The surface covered by this 71-residue minibinder belongs to a putative flavin reductase from Actinomycetes. It includes a helix bearing arginine and tryptophan, a strand with accessible backbone groups, and a helical patch of nonpolar side chains.

Target sequence: MQMAPADLRSQPKSWELRQIYGCFPTGVAAVCAAGARGRPIGTAVTGFTPVSLDPPLVGINVLMTSTTWPRLKAAPRIGISVLSQDHDRAAVLLAAGASDWVTETPHVITAGGAVLIDGATAWLECAVDAQHRAGDHMIVLLRVLSCAGDPSHHPLVVHGNRFHRLREL

Starting binder: RLVSKESKAEINRILDEAHADGKMDADDLKYFKKTLAEPISKQNFAAFLIVNRSNGIFKPTKRMLKVLLRN

None of these binders has been made or assayed, so every structure and outcome is a prediction. Each candidate is built from and compared with the baseline, the best design so far. Substitutions always refer to the binder.

Problem 1. Binder Asp28, in helix 2, forms a salt bridge with target Arg18. What does D28P do?

Solution. The modelled interface deteriorates, and no reliable pose emerges. Proline removes the charge and lacks the backbone NH that a helix uses, and either change could be responsible.

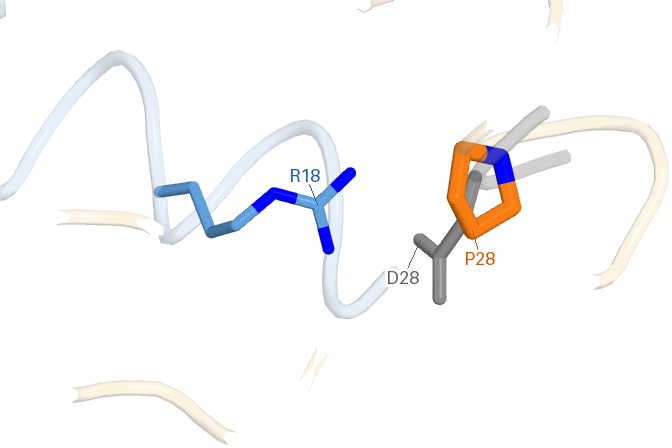
D28P is shown with the old side chain in gray, the new one in orange and target Arg18 in blue. Here and below, any dashes link polar atoms that lie close in one sampled model; the text counts only contacts that most of the models share.

Problem 2. In binder helix 3, Ala47 rests against target Arg162 and Phe163, while Asn52 hydrogen-bonds to target Arg18. What follows from A47Y with N52Y?

Solution. The modelled interface holds level, and the baseline stays. The binder shifts, setting Tyr47 against target Val158 and Phe163, and Tyr52 against Arg18. Hydrogen bonds to target Asn161 disappear, but fresh contacts, including a hydrogen bond to target Gln19, may compensate.

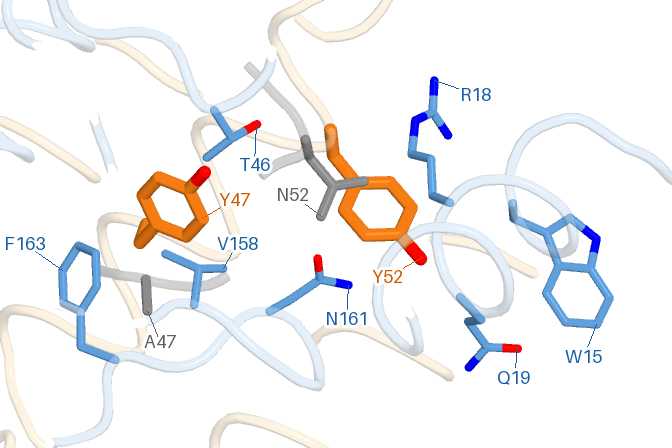
A47Y and N52Y appear among target residues including Arg18, Val158, Asn161 and Phe163.

Problem 3. Binder Ala46 touches target Val92, and binder Ile50 lies among target Ala91, Val92, Ala95 and Phe163. How does helix 3 take A46V with I50W?

Solution. This pair makes the modelled interface deteriorate, leaving the binder's placement uncertain. Both side chains grow and may crowd the nonpolar patch, though their effects cannot be separated.

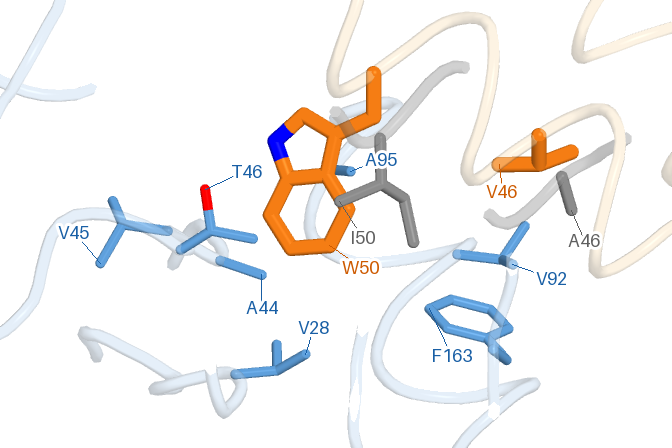
A46V and I50W are drawn with target residues including Thr46, Val92, Ala95 and Phe163.

Problem 4. Binder Asp28 pairs with target Arg18, while binder Asn44, in helix 3, touches target Arg162 and hydrogen-bonds to the Phe163 backbone. What about D28W with N44M?

Solution. The modelled interface deteriorates, with no dependable pose. Two polar anchors become largely nonpolar, and losing either might explain it.

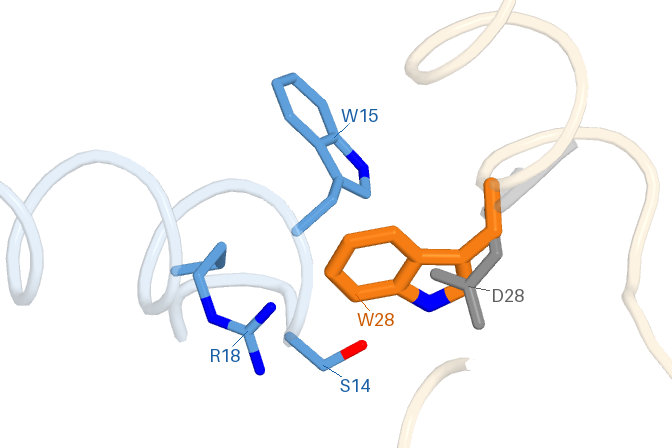
D28W is shown near target Ser14, Trp15 and Arg18.

Problem 5. Binder Tyr31, in helix 2, leans on target Gln19 and hydrogen-bonds to target Asn161. How does Y31Q fare?

Solution. Little changes in the quality of the modelled interface. Gln31 lies against target Trp15 instead, and binder Asn52 loses its hydrogen bond to target Arg18. The tyrosine seems replaceable, but remains in the baseline.

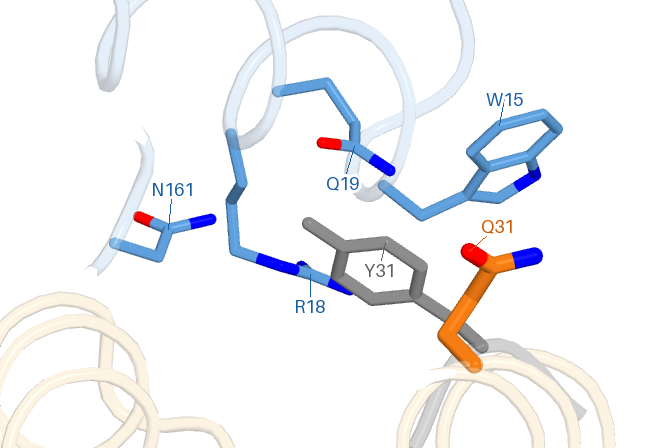
Y31Q appears with target Trp15, Arg18, Gln19 and Asn161.

Problem 6. Binder Ala47 meets target Arg162 and Phe163. Its neighbour Phe48 touches target Asn161 and shares a backbone-to-backbone hydrogen bond with it. What do A47K and F48S do together?

Solution. They cause the modelled interface to deteriorate, and the pose becomes unreliable. Lysine may be repelled by Arg162, or serine may support helix 3 less well than phenylalanine.

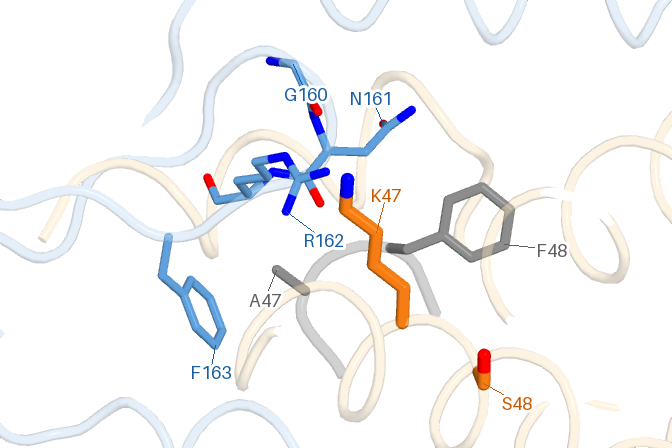
A47K and F48S are overlaid on the baseline pose beside target Asn161, Arg162 and Phe163.

Problem 7. Binder Ala47 and Ile50 both touch target Phe163, with Ile50 also covering the patch around target Val92. What happens with A47K and I50K?

Solution. The modelled interface deteriorates severely, and the binder cannot be placed with confidence. A likely cost is pulling two charged groups out of water onto a mostly nonpolar surface bordered by arginine.

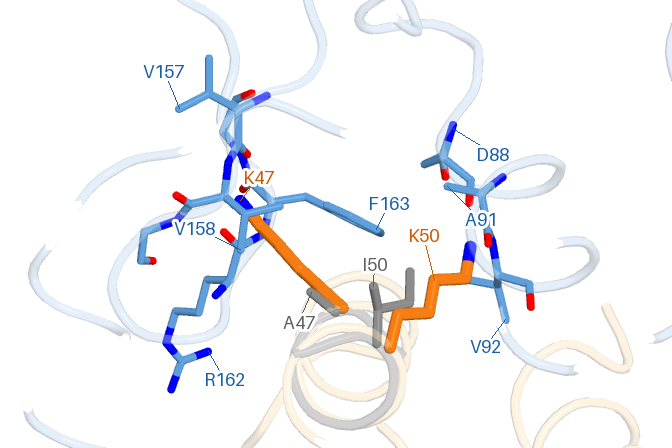
A47K and I50K are overlaid on the baseline pose among target residues including Asp88, Val92, Arg162 and Phe163.

Problem 8. Binder Phe48 contacts target Asn161 through packing and a backbone hydrogen bond. What is the effect of F48H?

Solution. The modelled interface is about as good as before, so the baseline stands. His48 keeps both interactions, although binder Ile50 slips from target Ala91 and Phe163. Another flat ring apparently serves, as the hydrogen bond uses no side-chain atoms.

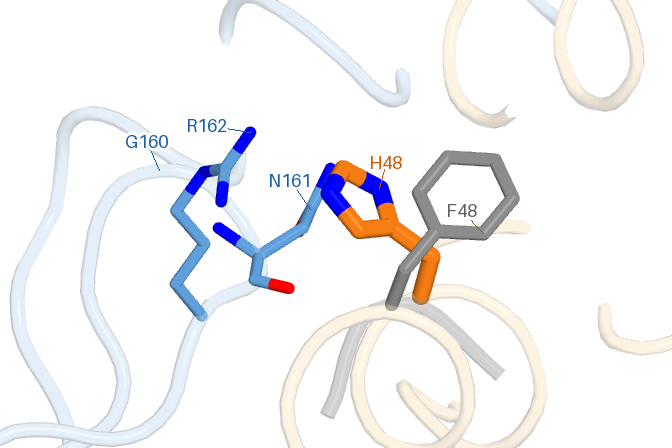
F48H is drawn beside target Gly160, Asn161 and Arg162.

Problem 9. Binder Ala47 offers just a methyl side chain to target Arg162 and Phe163. What does A47Q do alone?

Solution. With glutamine, the modelled interface deteriorates and has no trustworthy pose. A flexible polar chain probably suits this spot poorly. Size cannot be the whole reason, since tyrosine is accommodated in the shifted pose of candidate 2.

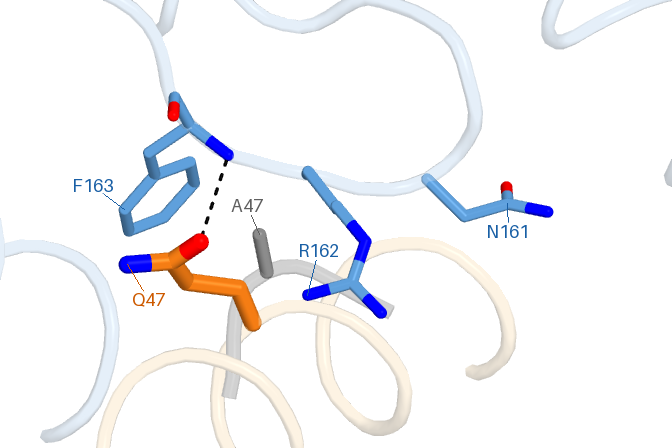
A47Q is shown with target Asn161, Arg162 and Phe163.

Problem 10. Binder Phe48 engages target Asn161, and binder Asn52 hydrogen-bonds to target Arg18. How do F48I and N52Q turn out?

Solution. On balance the modelled interface neither improves nor deteriorates, and neither substitution is kept. Gln52 still bonds to Arg18, while Ile48 touches Asn161 without the backbone bond. The binder moves, and a new salt bridge from its Asp27 to target Lys13 may offset the loss.

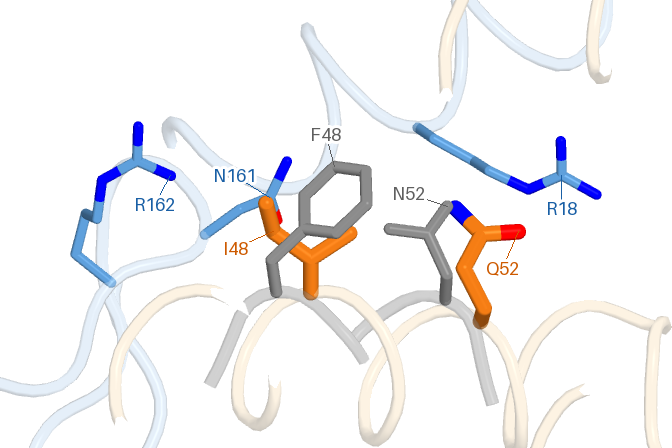
F48I and N52Q appear with target Arg18, Asn161 and Arg162.

Problem 11. Binder Gln43, in helix 3, hydrogen-bonds to target Asp88 and touches Phe163. In the following binder loop, Arg53 only grazes target Leu63 and Ala95. What comes of Q43E with R53M?

Solution. The modelled interface improves greatly, and this candidate becomes the baseline. Met53 settles against Leu63, binder Asp27 pairs with target Lys13, and binder Asp28 gains hydrogen bonds to target Ser14 and the Trp15 backbone. Methionine plausibly suits leucine better than arginine does, whereas Glu43 sits near the like charge of Asp88, which looks unfavourable. Still, neither substitution is tried alone, so the credit belongs to the pair.

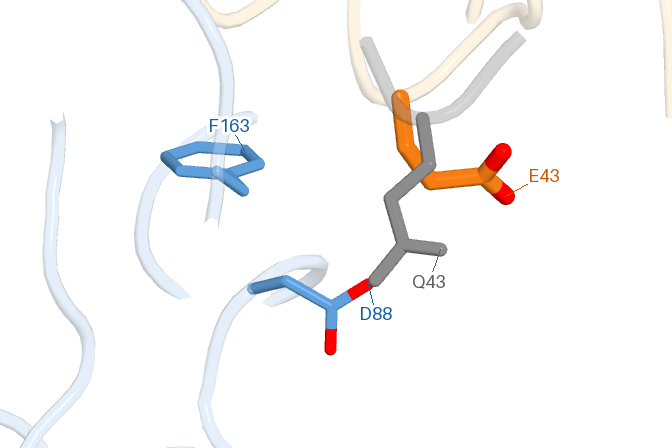
Q43E is shown beside target Asp88 and Phe163.

Problem 12. Binder Phe58, in helix 4, lies against target Ser66 and Thr67. What does F58E bring?

Solution. The modelled interface improves, and F58E joins the baseline. Glu58 hydrogen-bonds to the Thr67 backbone. This polar target loop probably prefers a hydrogen-bond acceptor to a nonpolar ring.

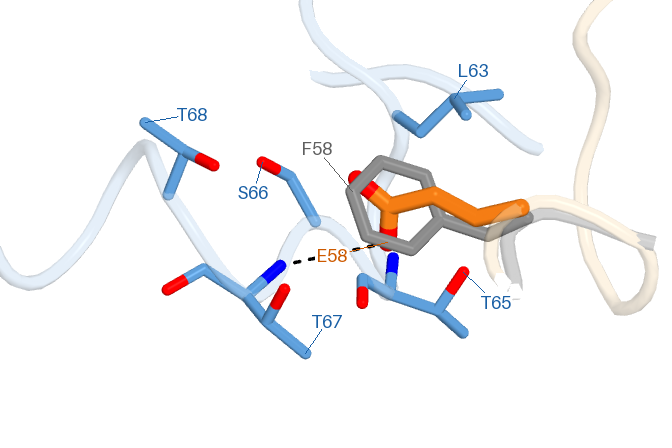
F58E appears with target Leu63, Thr65, Ser66, Thr67 and Thr68.

Problem 13. Ile40, in a binder loop, just brushes target Arg162, while binder Asn52 now bonds to target Arg18 through both backbone and side chain. What results from I40D with N52Q?

Solution. Here the modelled interface deteriorates, despite a salt bridge from Asp40 to Arg162. Gln52 keeps the side-chain bond but not the backbone one, and binder Tyr31 and Phe48 lose their hydrogen bonds to target Asn161. These losses may outweigh the new charge pair.

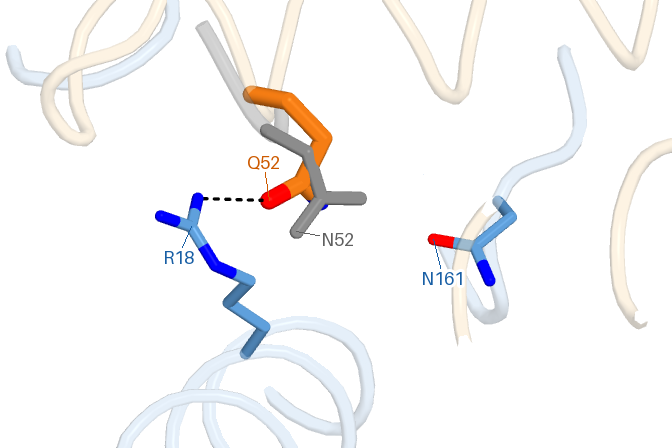
N52Q is drawn with target Arg18 and Asn161.

Problem 14. Binder Ile50 covers target Val92 and Ala95, and Leu69, in binder helix 4, covers target Val92 and Leu93. How do I50G and L69F fare?

Solution. The modelled interface deteriorates sharply. Gly50 scarcely reaches Ala95, and Phe69 only skims target Arg89. Lost nonpolar packing at both positions is the likely cause, and glycine may also loosen helix 3.

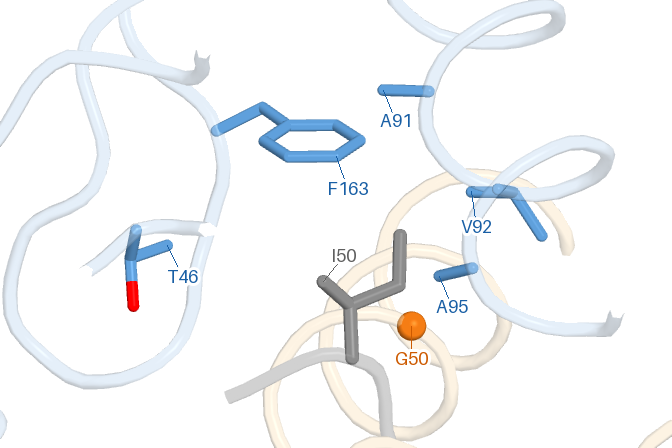
I50G is shown with target Thr46, Ala91, Val92, Ala95 and Phe163.

Problem 15. Binder Ser7, in helix 1, has no lasting contact with the target. What does S7A do?

Solution. It leaves the modelled interface much as it was and is not adopted. Ala7 makes no stable contact either, which presumably explains the indifference.

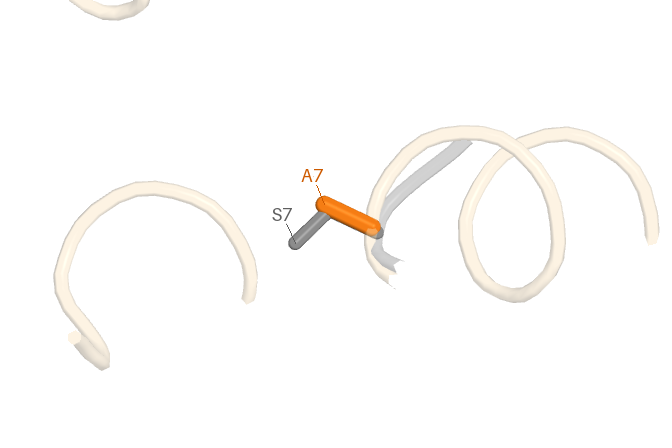
S7A is shown with no target residue near enough to draw.

Problem 16. Binder Thr61, in helix 4, has no consistent partner on the target. What follows from T61I?

Solution. The modelled interface holds steady, as does the baseline. Ile61 finds no partner, and contacts gained elsewhere, such as binder Val51 against target Asn161, seem to add little.

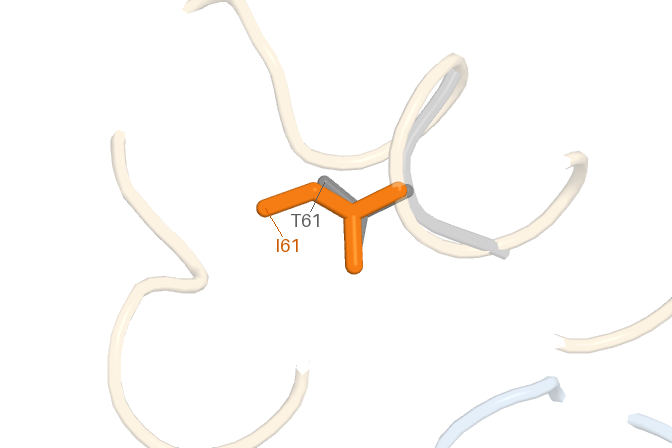
T61I appears without any target residue in drawing range.

Problem 17. Gly56, in a binder loop, lightly touches target Thr65, while Lys59, in binder helix 4, makes no regular target contact. What about G56S with K59P?

Solution. The modelled interface deteriorates. Neither new residue steadily touches the target, and binder Asn55 even gains hydrogen bonds, so the contacts do not explain this. Replacing glycine and adding proline may strain the binder's backbone.

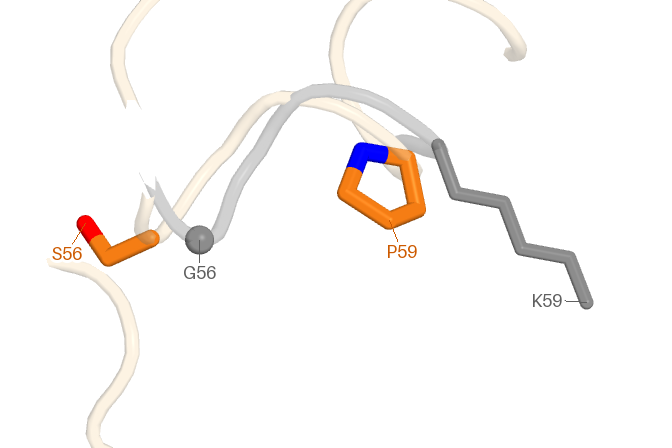
G56S and K59P are shown with no target residue close enough to include.

Problem 18. Binder Ala47 still sits against target Arg162 and Phe163. What is the effect of A47T?

Solution. Modest as the substitution is, the modelled interface deteriorates greatly. Thr47 keeps both contacts and adds target Asn161, but binder Tyr31, Asn44 and Phe48 lose their hydrogen bonds to this target segment. Threonine branches close to the backbone and may wedge the chains apart.

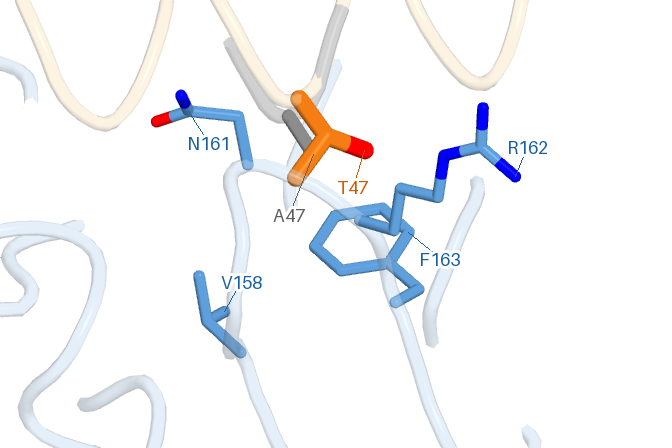
A47T is drawn among target Val158, Asn161, Arg162 and Phe163.

Problem 19. Binder Asn44 touches target Arg162 and bonds to the Phe163 backbone, while binder Ile50 rests on target Val92 and Ala95. What do N44E and I50V produce?

Solution. Together they make the modelled interface deteriorate steeply. Val50 keeps the same partners, and Glu44 exchanges the bond to Phe163 for a salt bridge with Arg162. Binder Phe48 also loses its backbone bond to target Asn161. The charge pair may be a poor trade for these bonds, though valine's smaller size could contribute.

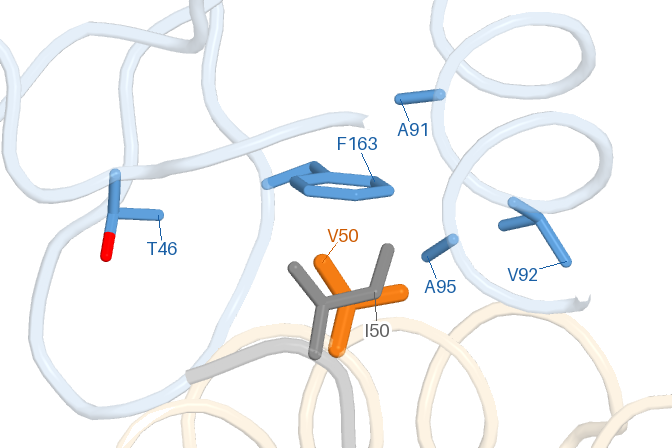
I50V appears with target Thr46, Ala91, Val92, Ala95 and Phe163.

The best design overall is candidate 12, carrying Q43E, R53M and F58E. Its modelled interface is confidently predicted and greatly improved over the start.

Final binder: RLVSKESKAEINRILDEAHADGKMDADDLKYFKKTLAEPISKENFAAFLIVNMSNGIEKPTKRMLKVLLRN

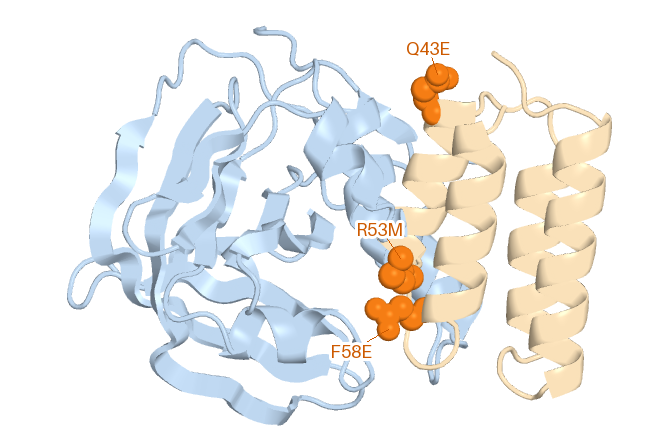
The whole final complex shows the target in pale blue and the binder in pale orange, with the Q43E, R53M and F58E side chains as orange spheres.

The predictions favor a binder whose helix 3 fits closely against target Asn161, Arg162 and Phe163. Alanine is the safest choice at binder position 47, with Asn44 and the backbone of residue 48 supplying hydrogen bonds. Position 48 also accepts histidine. Candidates that lose its backbone bond break even only when the binder shifts and finds other contacts.

Around this centre, the models favor aliphatic side chains such as binder Ile50 and Leu69 over the target's Val92 patch, and an acid at binder position 28 facing target Arg18. Glutamate is preferred to phenylalanine at binder position 58, where it reaches the target's Thr67 backbone. Binder Met53 against target Leu63 is favored in combination with Glu43.

The predictions argue against threonine or glutamine at binder position 47. On the evidence of paired substitutions, they also discourage lysine there, replacing Ile50, and restricting the backbone at positions 56 and 59. Salt bridges to target Arg162 bring no predicted gain when hydrogen bonds to the neighbouring target backbone are lost along the way.